Interviewer: The starting design is a 63-residue minibinder: SEEEERERLVVEAYEEVAQKLVERHGLEVVAAFVIGDLEVYFPDIEFELVLDSKGRARIVRIQ

Its target is nuclear transport factor 2 from Aspergillaceae: MTDYQSIASTFVQHYYVTFDNSIARPGLASLYREESILVWENQQHKGAENIITALNRPEFKNVKTVITTADATPAPESGVLVAVTGRLCVDDNYDKPIVFASTFLLQLNPGQPGGYFIYSQTFRVIVDI

How does it sit?

Designer: All structures and binding effects here are predicted, not measured. On the binder's first helix, Ala13, Tyr14, Val17, Lys20 and Leu21 cover the target from Gln13 to Ala24. On its second, Phe33, Asp37, Val40 and Tyr41 meet target Thr10, His14 and the stretch from Ile23 to Ser30.

Interviewer: Binder Lys20 rests against target Val17. Would Lys20Glu change binding?

Designer: Yes, it is predicted to strengthen. Glutamate keeps that contact and forms a salt bridge with target Lys64, so complementary charge probably helps. This becomes the working design.

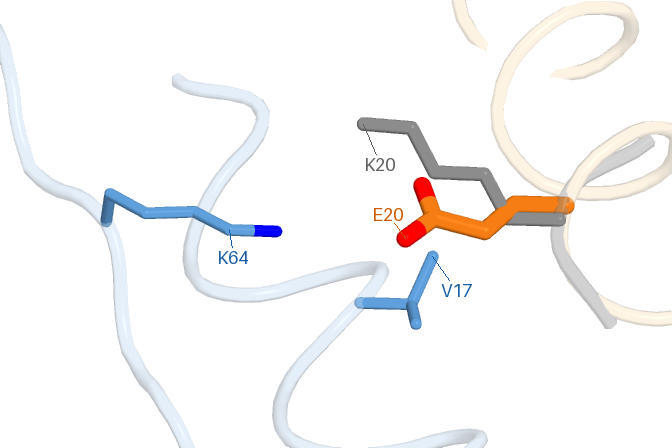
Lys20Glu beside target Val17 and Lys64, with the old side chain gray, the new one orange and target residues blue. These views use one predicted model apiece and draw its polar contacts as dashes; a bond that most other predictions lack is treated as absent in the text.

Interviewer: Binder Leu21 meets target Gln13, His14 and Val17. How does Leu21Phe compare with the working design?

Designer: Predicted binding is far worse, so leucine stays. Phenylalanine misses target Val17, and the salt bridge disappears. The rigid ring may fit poorly here.

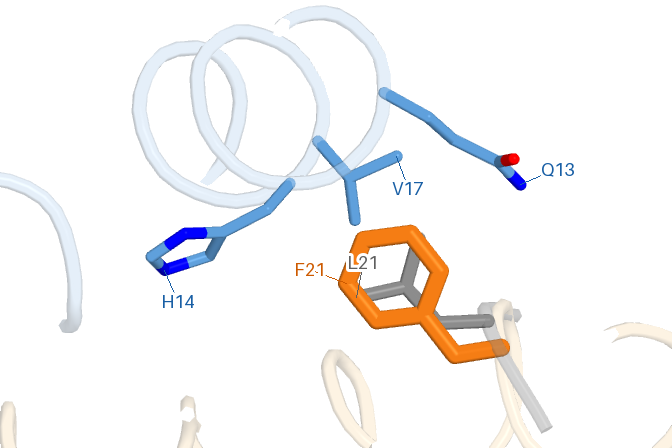
Leu21Phe with target Gln13, His14 and Val17.

Interviewer: Binder Val22 makes no lasting target contact. What does Val22Ile do to recognition?

Designer: It looks essentially the same in the prediction. Isoleucine doesn't engage the target either, which probably explains it. Valine stays.

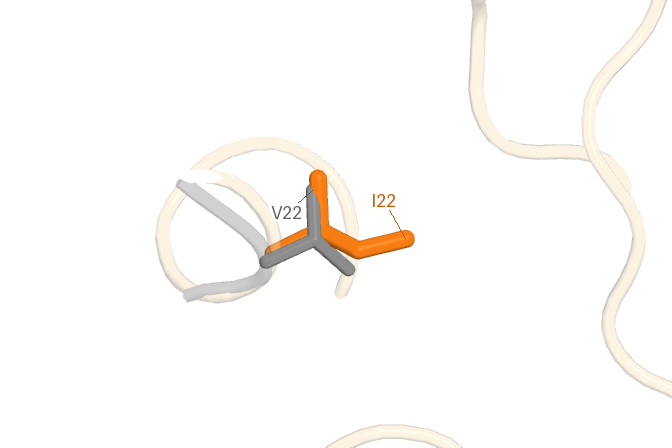
Val22Ile, with no target residue near enough to draw.

Interviewer: Binder Glu16 grazes target Asn21. With Glu16Phe, which way would binding move?

Designer: Sharply downward, by prediction, so glutamate remains. The ring also just grazes Asn21, while binder Val17 loses that residue and the salt bridge goes. A bulky hydrophobic group may disturb this edge.

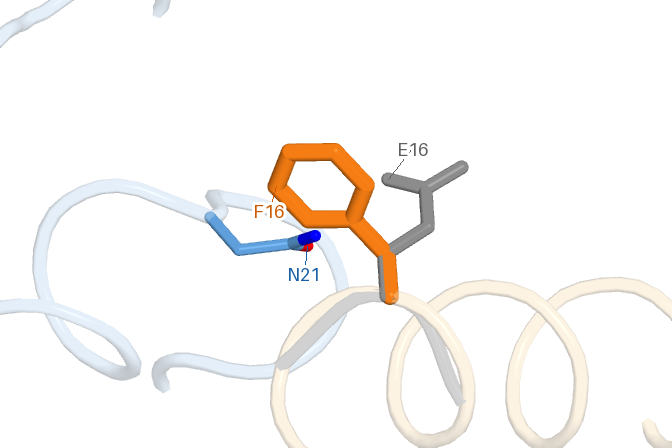
Glu16Phe beside target Asn21.

Interviewer: Binder Phe33 lies against target Thr10 and His14. Would Phe33Glu bind any differently?

Designer: Yes, it is expected to bind far more weakly, and is dropped. The variant cannot be placed reliably, but a charged group is probably a poor substitute for the ring's packing.

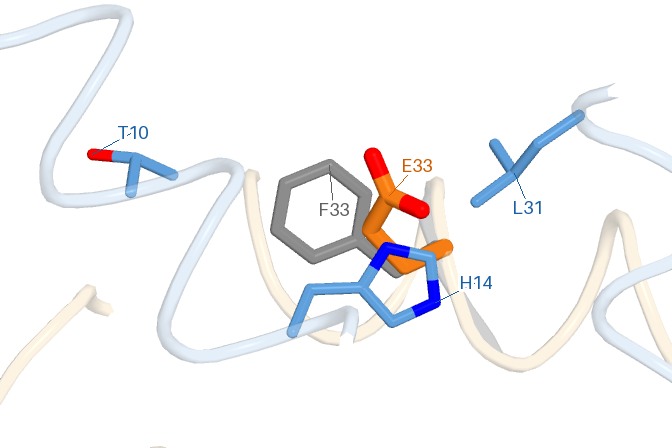
Phe33Glu laid onto the earlier design's pose, with target Thr10, His14 and Leu31.

Interviewer: Binder Tyr41 hydrogen-bonds to the target backbone at Ile23, Ala24 and Gly27, and leans on Pro26 and Gly27. How does Tyr41Trp compare?

Designer: Modelled binding is comparable, and tyrosine stays. Tryptophan retains only Pro26, while binder Tyr14 loses target Thr18 but gains a hydrogen bond to Gly27's backbone, perhaps compensating.

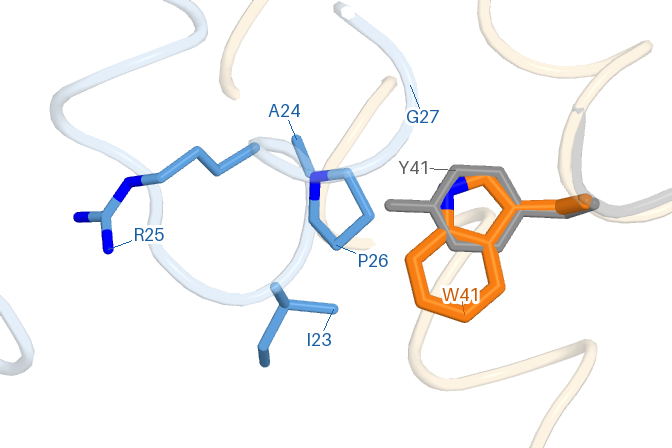
Tyr41Trp with the target stretch from Ile23 to Gly27.

Interviewer: Back at binder Glu16, which skims target Asn21, how does Glu16Asp affect recognition?

Designer: Predicted recognition hardly changes. Aspartate offers the same charge and marginal contact, so the shorter reach seems unimportant. Glutamate remains.

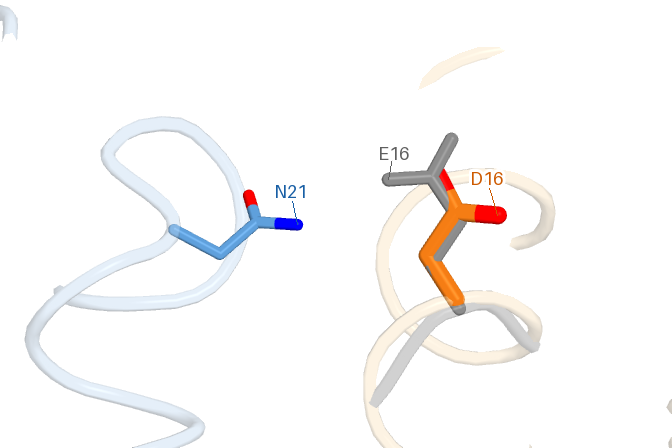
Glu16Asp beside target Asn21.

Interviewer: Binder Gly36 scarcely reaches target Ser30. If the working design acquires Gly36Gln, where does binding go?

Designer: Upward, the prediction says, and the mutation is kept. Glutamine lies against Ser30 and hydrogen-bonds to it. That apparently outweighs losing the salt bridge and binder Val17's contact with target Asn21.

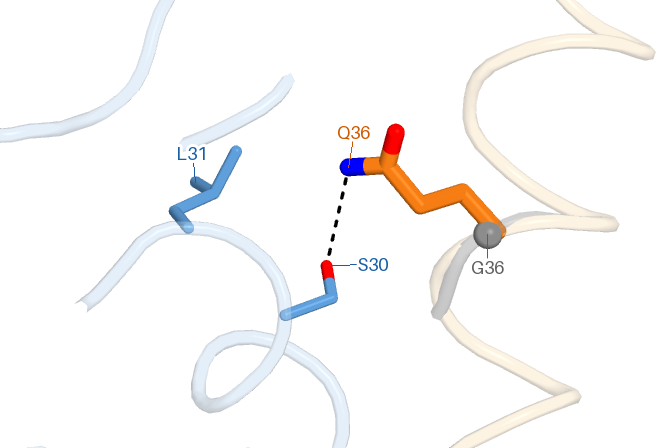
Gly36Gln with target Ser30 and Leu31.

Interviewer: Would Phe33Tyr, at the binder ring that covers target Thr10 and His14, make a difference?

Designer: Yes, computed binding is stronger, and it joins the working design. Tyrosine keeps both contacts and reaches target Leu31. Binder Val29 now meets target Thr10, and the salt bridge returns. The hydroxyl seems to extend the fit while preserving the ring's packing.

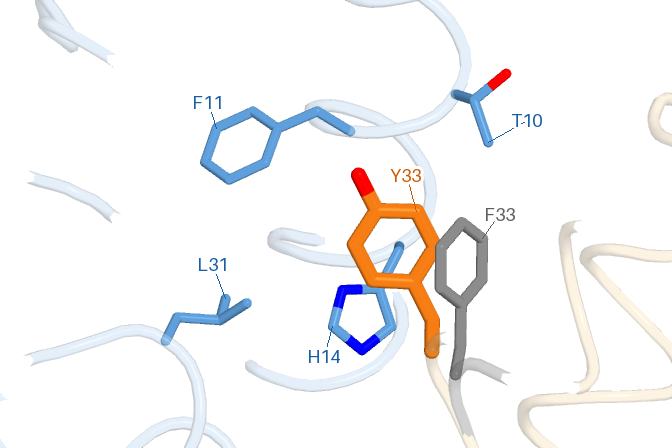
Phe33Tyr with target Thr10, Phe11, His14 and Leu31.

Interviewer: Binder Arg24 only brushes target Gln13. How does the design compare after Arg24Gln?

Designer: It is predicted to bind comparably. Glutamine's contact is just as faint, suggesting the charge matters little here. Arginine stays.

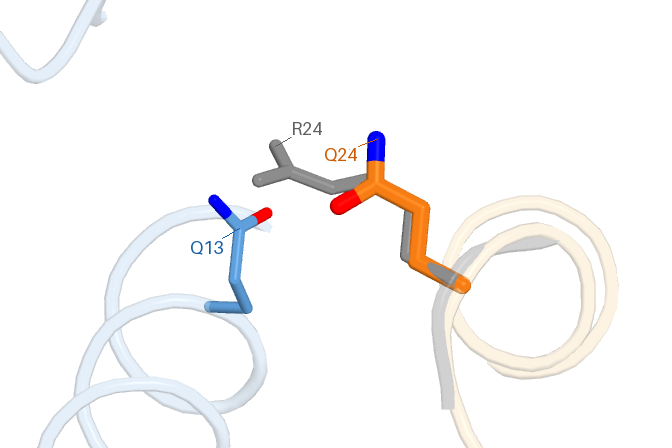
Arg24Gln beside target Gln13.

Interviewer: Binder Asp37 hydrogen-bonds to target His14 and Ser30 and touches Gly27. What is the effect of Asp37Glu on recognition?

Designer: Predicted recognition suffers, so aspartate stays. Glutamate holds His14 and Gly27 but loses the Ser30 bond. Although binder Gln36 gains a bond to Ser30's backbone, the salt bridge goes, as does packing by binder Tyr14 on target Thr18 and binder Val29 on target Thr10. The longer acid probably upsets the spacing.

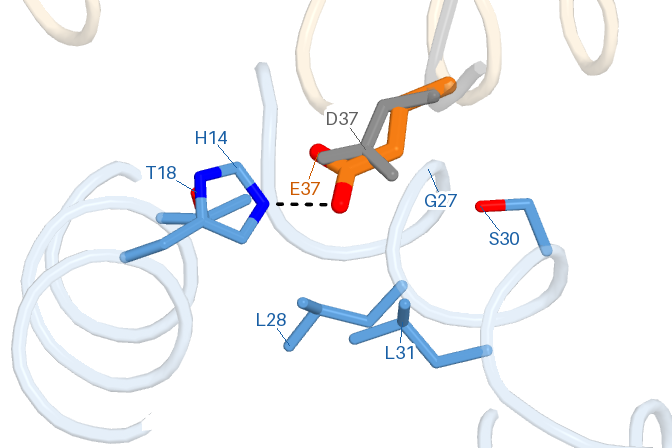
Asp37Glu with target residues including His14, Gly27 and Ser30.

Interviewer: Binder Gln36 touches and hydrogen-bonds to target Ser30. Which way would Gln36Val move binding?

Designer: Steeply downward in the model, so glutamine is retained. Valine only brushes target Ser30 and Gln112. Binder His25 gains a hydrogen bond to target Gln13, but the contacts that arrived with Phe33Tyr vanish. Like glycine, valine probably lacks the reach and polar tip that suit Ser30.

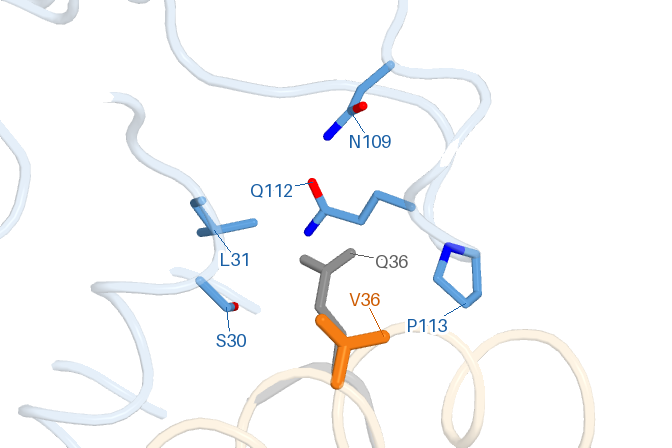
Gln36Val with target residues including Ser30 and Gln112.

Interviewer: Binder Ala13 sits against target Ile23. Would Ala13Met alter binding?

Designer: Yes, it is predicted to be much weaker, and alanine stays. Methionine touches target Asn21 and Ile23, binder Leu9 also reaches Ile23, and binder Gln36 bonds to target Ser30's backbone. However, the salt bridge and binder Val29's contact are lost. The bulk may shift the helix, so added contacts need not mean a better fit.

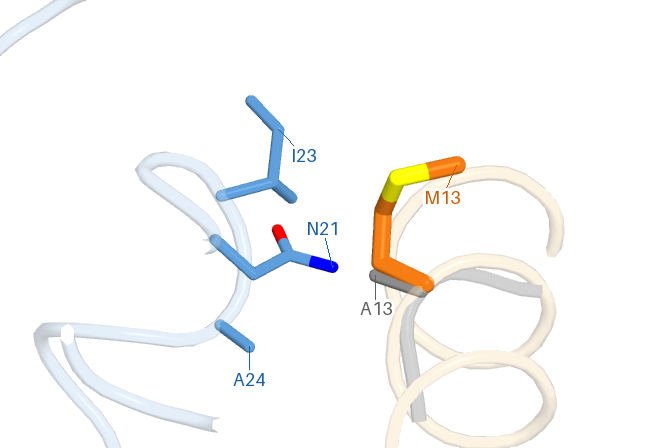
Ala13Met with target Asn21, Ile23 and Ala24.

Interviewer: Binder Val40 covers target Gly27, Ala29 and Ser30. How does Val40Ala compare?

Designer: Modelled binding is worse, so valine stays. Alanine reaches only Gly27. Binder Val29, Tyr33 and Tyr41 also lose their links to target Thr10, Leu31 and Ala24, respectively, suggesting that valine helps seat the whole second helix.

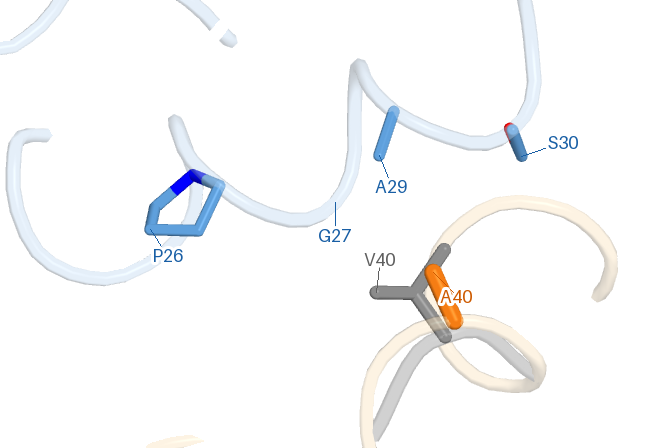
Val40Ala with target Pro26, Gly27, Ala29 and Ser30.

Interviewer: His25, in a binder loop, now touches target Thr10 and Gln13, hydrogen-bonding to Thr10. What does His25Tyr do to recognition?

Designer: Essentially nothing, by prediction, and histidine remains. Tyrosine keeps the packing and bonds to target Ser9 instead, perhaps an even trade. The salt bridge and binder Tyr33's contact with target Leu31 go without evident cost.

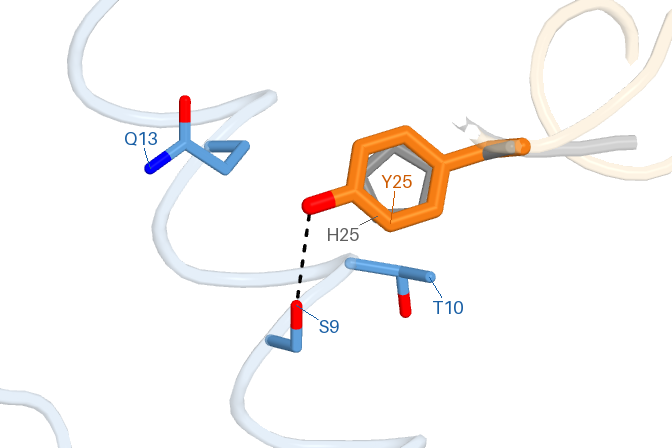
His25Tyr with target Ser9, Thr10 and Gln13.

Interviewer: Binder Tyr33 rests on target Thr10, His14 and Leu31. Where would Tyr33Asp take binding?

Designer: A large fall is predicted, so tyrosine stays. No dependable bound arrangement emerges. As with glutamate, an acid probably cannot replace the broad aromatic surface.

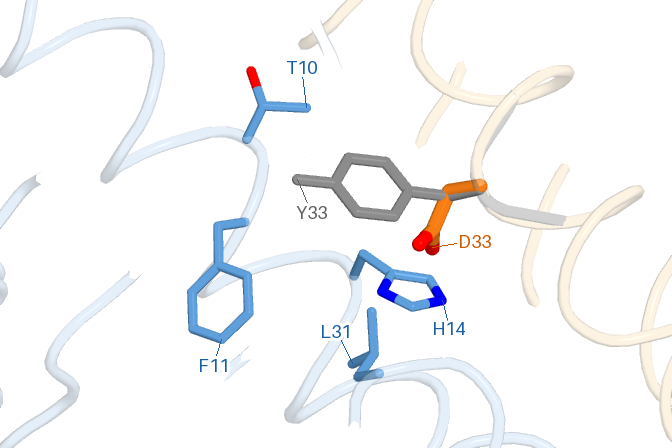
Tyr33Asp laid onto the earlier design's pose, with target Thr10, Phe11, His14 and Leu31.

Interviewer: Binder Glu16 still grazes target Asn21. Would Glu16Asp change binding in the present working design?

Designer: No, expected binding is about the same, and glutamate stays. As in the earlier step, aspartate hardly reaches Asn21, so the swap probably has little to affect.

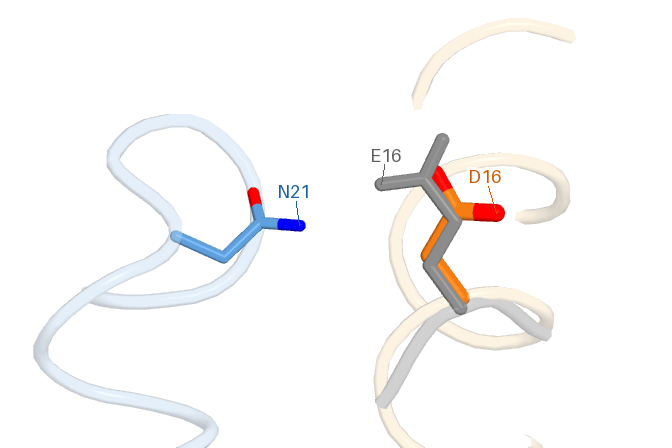
Glu16Asp next to target Asn21.

Interviewer: Which design comes out best?

Designer: The one carrying Lys20Glu/Phe33Tyr/Gly36Gln, predicted to bind far better than the start, with a confidently modelled interface: SEEEERERLVVEAYEEVAQELVERHGLEVVAAYVIQDLEVYFPDIEFELVLDSKGRARIVRIQ

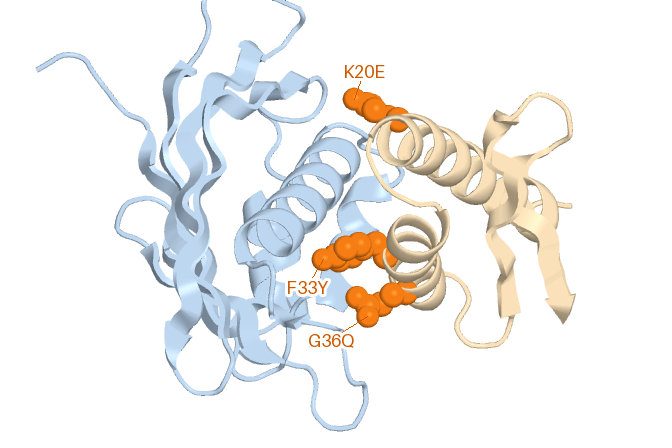
The whole final complex, with the target pale blue, the binder pale orange and the side chains that differ from the start as orange spheres.

Interviewer: What does this target want from a binder?

Designer: On the binder's second helix, the predictions favor an aromatic ring at 33, preferably tyrosine, against target Thr10, His14 and Leu31. They favor glutamine at 36 and the short aspartate at 37 for hydrogen bonds around target Ser30, with valine's bulk at 40. Position 41 accepts tyrosine or tryptophan.

On the first helix, they favor a small residue at 13, leucine at 21 and glutamate over lysine at 20, though its salt bridge comes and goes without always tracking the outcome. Binder Tyr14 and Val17 also line the interface but are untested. The swaps at 22, 24 and 25, and aspartate at 16, make little predicted difference.

The predictions argue against acids at 33, phenylalanine at 16 or 21, methionine at 13, valine at 36, a longer acid at 37 and trimming 40 to alanine.